# Reading mutations in a minibinder for D,D-heptose 1,7-bisphosphate phosphatase

The target is D,D-heptose 1,7-bisphosphate phosphatase from Alphaproteobacteria.

Target sequence: MPMREPFLVLLDRDGTINIDRHYLGDPAGLEFLPGALDGLTALRDAGAVLAIVTNQSGIGRGMFDREQADTVNDHLLAMLGAHGVEIAHVALCPHAPDEGCDCRKPAPGLAVEAAAATGLPLAQAWVIGDKSSDTGLADAVGARGILITADRLASPAEHFTARDLVEAAAIILAEQ

Starting binder sequence: QPTPSDIDLMEIIRLLRDRTKAFVYDARNPGTGKTRKQLIEDFESVIELAKLVLEKMKKIEAEQ

The two are predicted to dock like this:
Amino acid sequence: MPMREPFLVLLDRDGTINIDRHYLGDPAGLEFLPGALDGLTALRDAGAVLAIVTNQSGIGRGMFDREQADTVNDHLLAMLGAHGVEIAHVALCPHAPDEGCDCRKPAPGLAVEAAAATGLPLAQAWVIGDKSSDTGLADAVGARGILITADRLASPAEHFTARDLVEAAAIILAEQ
Amino acid sequence: QPTPSDIDLMEIIRLLRDRTKAFVYDARNPGTGKTRKQLIEDFESVIELAKLVLEKMKKIEAEQ
């Protein structure tokens, strides 16, 4: 039986996997969005390697420190793992928007980091997120973007739109 | 033996099935608290998944 080659799916955290709490520094505030687990499970079963790429400007703004952000991410990974979903890598940008870095999405640094950590090419990767910085990241690295939005006409014609990770997963499986 | 594309199709069909079952349950049970607008939006998602199933089926057929 032929096996599918693994492929990289880069996931925004807030507003894509979990409810966006705007500067979430406490793991008690983590709550999955509807469809997140079902969508991620479908991608895992299809051979996707999942990585998180997240801007956490709360660190650069002094709202919480890196240790607090890492604790939130560790808790999210434990919640996903309890449902059989593994995240292969977490790439995090800690910078405030005006700090001039190479990692804050849509700059490519987080995607390059995730590709290096997983050994998978960006050209065949997908980027899923709820902000234009996520689809901009896809453009910056030659990956394909999916915008999570209730407004199916909100994205440029070259990006897909999905209401949640179930629809995003279905798009990816249909396109592969 | 199923190809990777056949496996992908089966996964989209599973997602469609599950979302359709949830829709039917919500539509039959007013106690879930969903408004008519929310039910329409949920069914729009069922339709989008069905379109993706059809698109994948056509793609597989065209590759033969």

All structures and outcomes here are computational predictions, untested by experiment.

## 1. K56L

What happens when K56L puts leucine in the binder's second helix? Predicted binding is much weaker. Lys56 hydrogen-bonds to the backbone of target Leu173 and Gln176 and rests on Ala174, whereas leucine only grazes Leu173 and Ala174. A target helix ends here, and its exposed carbonyls probably suit an amine better than a hydrocarbon.

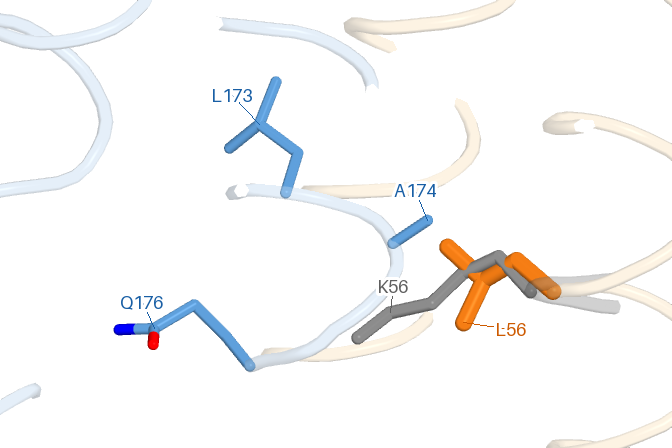
K56L, with the old side chain gray, the new one orange, and target Leu173, Ala174 and Gln176 blue. Here and below, any dashes link polar atoms that lie close in one sampled model; the description keeps to bonds found in a majority of the models.

## 2. D8Y

How does the first helix take D8Y? It weakens predicted binding sharply. Binder Asp8 forms a salt bridge with target Arg4 and touches Leu173. Tyrosine removes the charge and adds bulk, either of which could matter, but the variant cannot be placed reliably on the target.

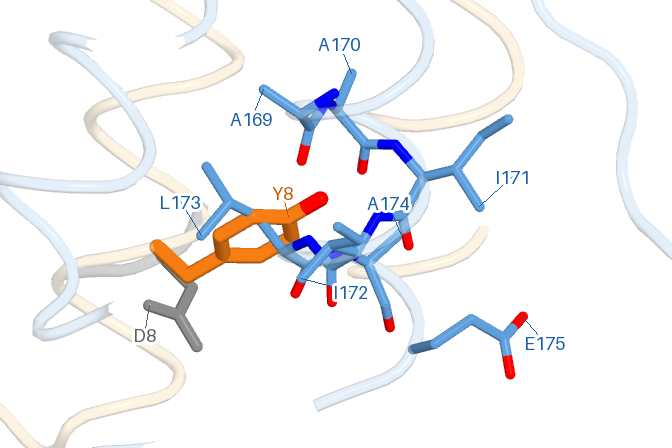
D8Y overlaid on the earlier pose, with target residues Ala169 through Glu175.

## 3. E11I, I12T and K56A

What do E11I, I12T and K56A do together? The design is predicted to bind far more weakly. Binder Ile11 removes a negative charge near target Asp45 and packs against Ala42, Asp45, Ala46 and Leu173. However, binder Thr12 keeps only target Ala170, losing Leu173 and Ala174, and binder Ala56 gives up the lysine's hydrogen bonds. These losses plausibly outweigh any gain, though the effects cannot be separated.

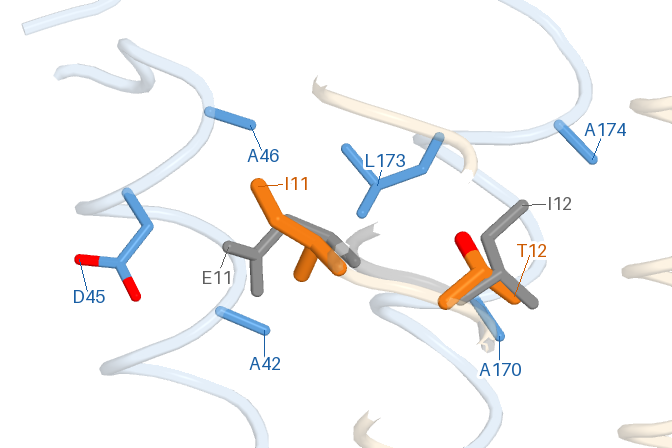
E11I and I12T with target Ala42, Asp45, Ala46, Ala170, Leu173 and Ala174.

## 4. E11K and E41D

Suppose E11K reverses a charge while E41D shortens an acid in the second helix: what follows? Much weaker predicted binding, with no dependable pose. Lysine might seem a good neighbour for target Asp45, while aspartate might disturb binder Glu41's backbone hydrogen bond with target Arg163. There are no new contacts to test either idea.

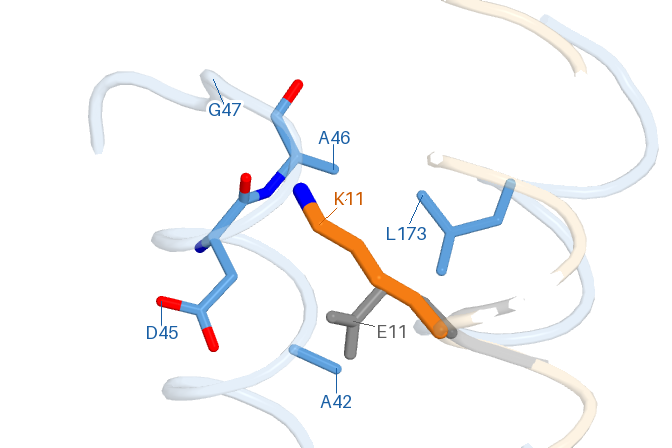
E11K overlaid on the earlier pose, with target Ala42, Asp45, Ala46 and Leu173.

## 5. E41Q

Does it matter if E41Q turns that acid into an amide? It does: predicted binding weakens greatly, and the binder's placement becomes uncertain. Glu41's backbone hydrogen bond with target Arg163 does not readily explain this, since glutamine could in principle make one too.

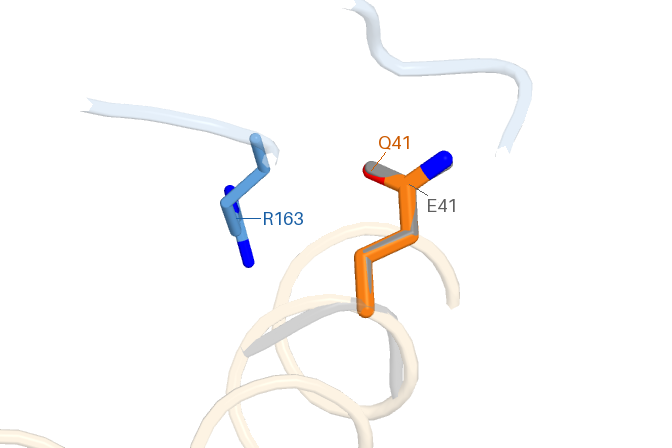
E41Q overlaid on the earlier pose, with target Arg163.

## 6. Q1S, L52P and K56L

Where do Q1S, L52P and K56L take the design? Predicted binding is far weaker, and no clear arrangement emerges. Binder Gln1, at the chain's tip, has no lasting contact, but Leu52 lies against target Ala170, Ile171 and Ala174. Proline there may distort the second helix, although K56L already causes a large loss alone.

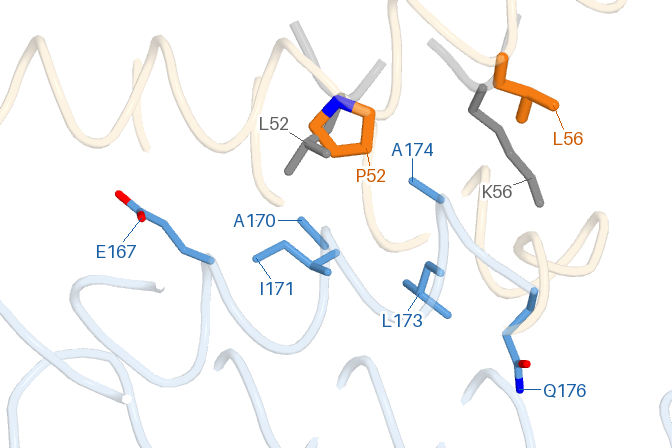
L52P and K56L overlaid on the earlier pose, with target Ala170, Ile171, Leu173, Ala174 and Gln176.

## 7. K59M

What about K59M, late in the second helix? Modelled binding becomes much weaker, leaving the pose unresolved. Binder Lys59 hydrogen-bonds to the backbone of target Glu175. Methionine has similar reach but no amine, suggesting that the charged tip is what counts.

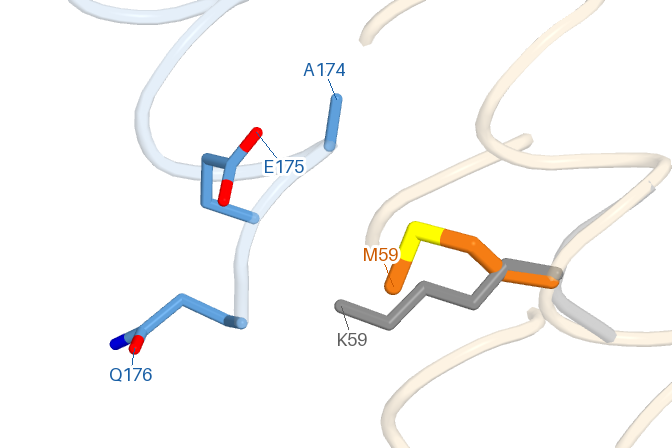
K59M overlaid on the earlier pose, with target Ala174, Glu175 and Gln176.

## 8. E55K

One helical turn earlier, what does E55K do? It strengthens predicted binding. Binder Glu55 has no steady partner, whereas lysine forms a salt bridge with target Glu175, and binder Lys56 gains packing against target Leu173. Pairing opposite charges is the likely benefit. This design replaces the start as the current lead.

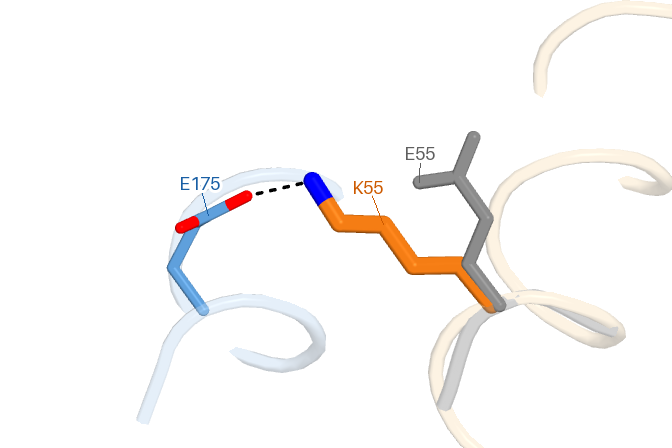
E55K with target Glu175.

## 9. P2A, E11I and E44F

With Lys55 in place, how do P2A, E11I and E44F fare? Predicted binding is stronger, and all three carry forward. Binder Ile11 replaces an acid near target Asp45 with packing across Ala42, Asp45, Ala46 and Leu173, and binder Arg14 now pairs with Asp45. Binder Phe44 lies against target Arg152, which glutamate only brushed, while loop residue 2 still makes little contact. Relieving repulsion probably helps, but no mutation can claim sole credit.

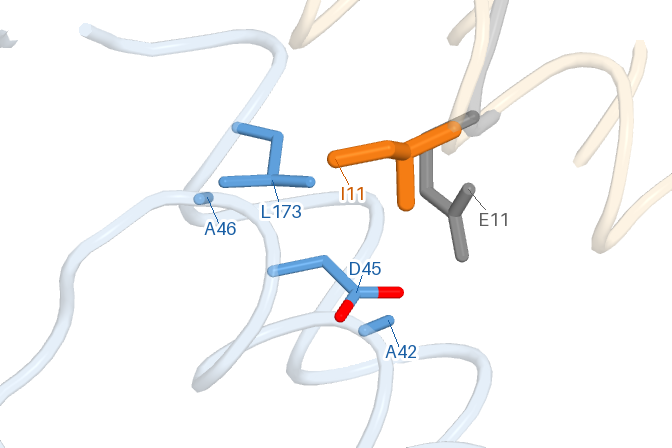
E11I with target Ala42, Asp45, Ala46 and Leu173.

## 10. I12Y

What does I12Y do in the first helix? The expected binding is much weaker, with no trustworthy pose. Binder Ile12 sits against target Ala170, Leu173 and Ala174. Small alanines let helices approach closely, so there may be no room for a ring.

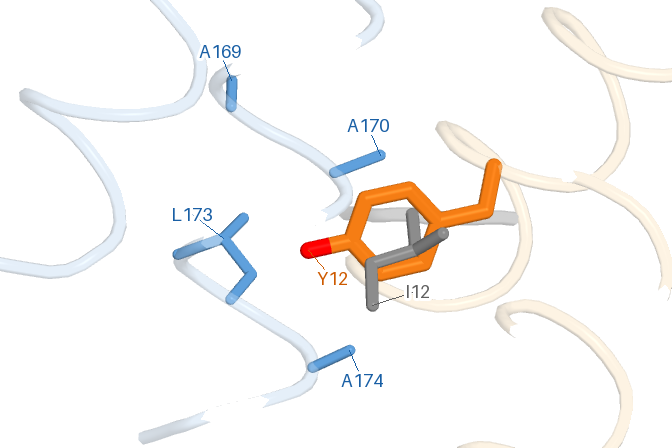
I12Y overlaid on the earlier pose, with target Ala169, Ala170, Leu173 and Ala174.

## 11. S5Y, R19Y and L52V

How does a design with S5Y, R19Y and L52V compare? Its predicted binding is far weaker than the current lead's. Binder Tyr5 finds no steady partner, and Tyr19 trades arginine's salt bridge with target Asp164 for a hydrogen bond. The shorter binder Val52 no longer reaches target Ala174. New hydrogen bonds from binder Ser45 and Lys59 apparently cannot compensate.

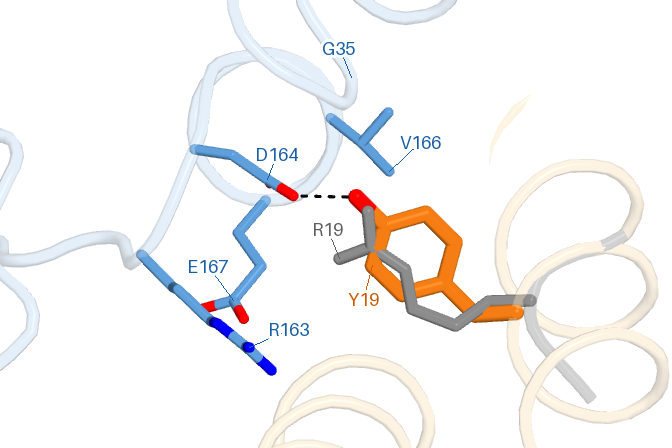
R19Y with target Arg163, Asp164, Val166 and Glu167.

## 12. L15I

Does exchanging isomers through L15I change anything? Yes, predicted binding weakens greatly. Binder Leu15 spans target Ala42 and Val166, but isoleucine keeps only Val166. Binder Ile11 also loses target Ala42, Asp45 and Ala46. Branching nearer the backbone may shift the first helix, at a cost that new polar contacts elsewhere do not repay.

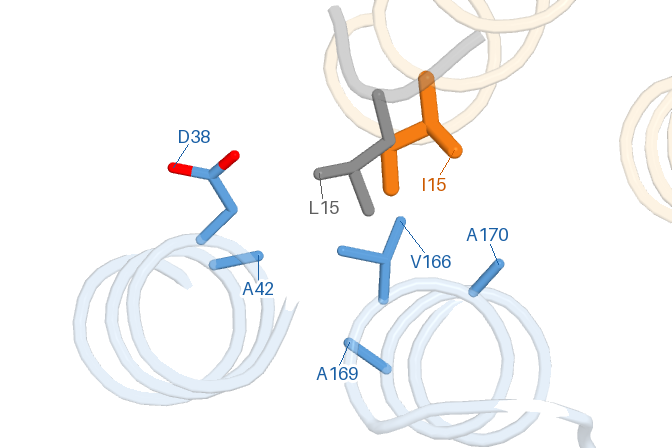
L15I with target Asp38, Ala42, Val166 and Ala170.

## 13. I12F and K59L

What comes of pairing I12F with K59L? Binding is predicted to be much weaker, and the binder has no settled position. Phenylalanine may crowd the target's Ala170 and Ala174, while leucine cannot supply lysine's hydrogen bond to the target's Glu175 backbone. Both echo earlier single mutations, so either could be responsible.

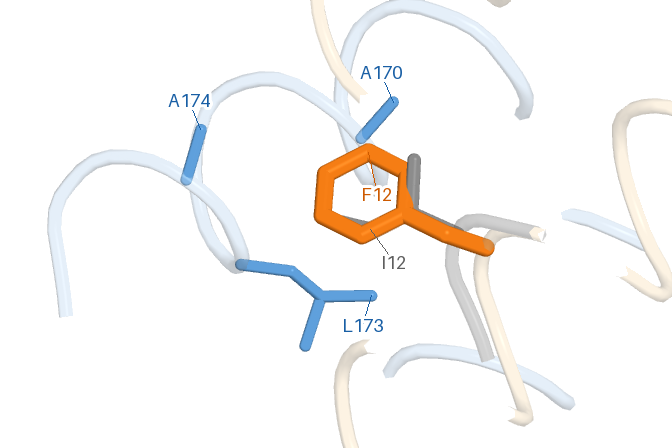
I12F overlaid on the earlier pose, with target Ala170, Leu173 and Ala174.

## 14. F44D and K55I

How does the second helix respond to F44D and K55I? Predicted binding is about the same, so the current lead stays. Binder Asp44 forms salt bridges with target Arg152 and Arg163. Meanwhile, binder Ile55 loses the bridge to target Glu175, and binder Asp42 loses its own to Arg163. Gains and losses may cancel.

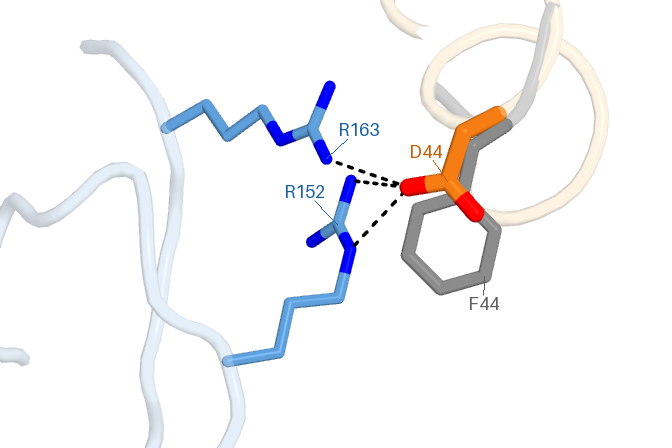
F44D with target Arg152 and Arg163.

## 15. P4K and D8E

And P4K with D8E, early in the first helix? They leave predicted binding essentially unchanged and are not kept. Binder Lys4 gives up proline's packing against target Pro2 and Arg4. Binder Glu8 loses the Arg4 salt bridge but still touches target Leu173 and hydrogen-bonds to Gln176. That bridge thus seems replaceable, so its loss may not be the whole explanation for D8Y.

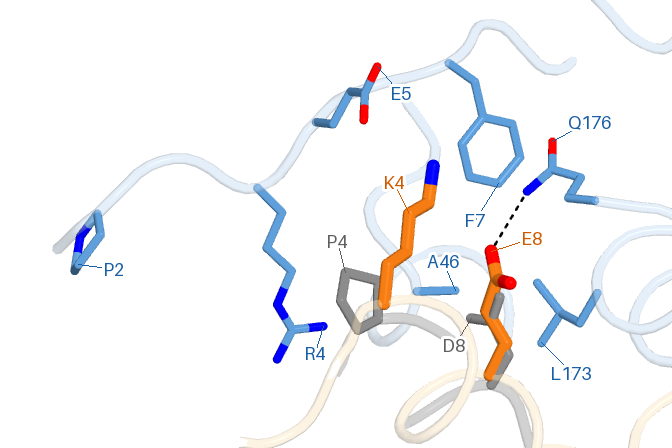
P4K and D8E with target Pro2, Arg4, Leu173 and Gln176.

## 16. F44E and E48V

What if F44E restores a glutamate while E48V removes another? Predicted binding grows stronger, making this the current lead. Binder Glu44 only skims target Arg152, but binder Val48 packs against target Glu167, where the old Glu48 merely brushed Arg152. Binder Lys59 adds a hydrogen bond to the backbone of target Gln176. Added packing and less negative charge near Glu167 may explain the gain, though neither mutation is tested alone.

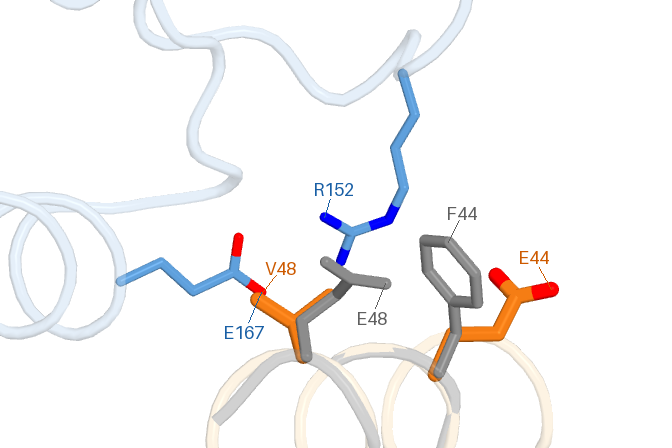
F44E and E48V with target Arg152 and Glu167.

## 17. A2G and L15Y

What is the effect of A2G with L15Y? Predicted binding is weaker. Binder residue 2 has no steady contact either way. Binder Tyr15 hydrogen-bonds to the backbone of target Asp38 and keeps Val166 and Ala170, but loses Ala42. As with L15I, binder Ile11 loses target Ala42, Asp45 and Ala46, suggesting that leucine helps seat its neighbour.

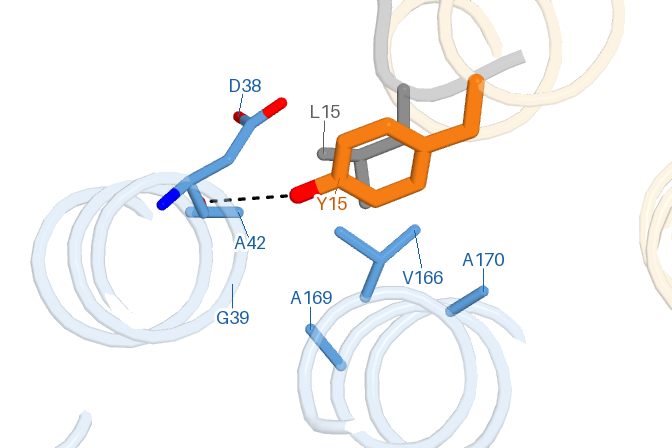
L15Y with target Asp38, Ala42, Val166 and Ala170.

## What this target wants

The best overall is design 16, which differs from the start by P2A, E11I, E48V and E55K and has much stronger predicted binding.

Its sequence: QATPSDIDLMIIIRLLRDRTKAFVYDARNPGTGKTRKQLIEDFESVIVLAKLVLKKMKKIEAEQ

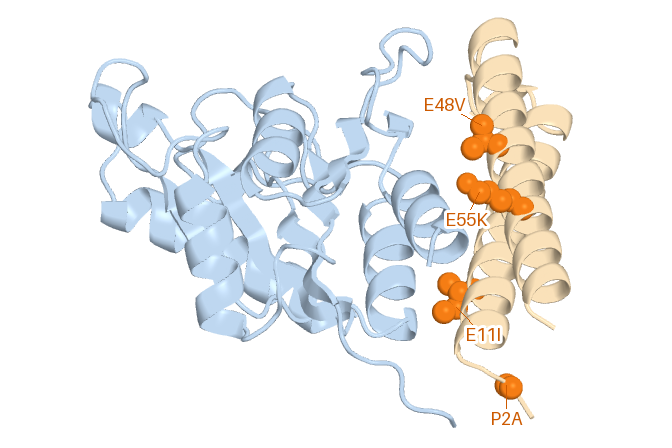
The final complex, with the target pale blue, the binder pale orange and side chains that differ from the start as orange spheres.

The predictions favor a closely fitted aliphatic core. Binder Ile11, Ile12, Leu15, Leu49 and Leu52 cover the target surface around Ala42, Val166, Ala170, Leu173 and Ala174, with binder Val48 alongside on target Glu167.

Around that core, they favor matched polar groups. Binder Lys55 pairs with target Glu175, while binder Lys56 and Lys59 hydrogen-bond to the target's terminal backbone. Binder Arg14 and Arg19 meet target Asp45 and Asp164, and binder Glu41 and Asp42 engage target Arg163. An acid suits binder position 8, while positions 4 and 44 appear more tolerant, though they change only in combinations.

The predictions disfavor tyrosine at binder position 8, aromatic rings at 12, reshaping Leu15, neutralizing Glu41 and replacing Lys56 or Lys59 with nonpolar residues. Proline or a shorter side chain at 52 is also suspect, although that evidence comes from designs with several mutations.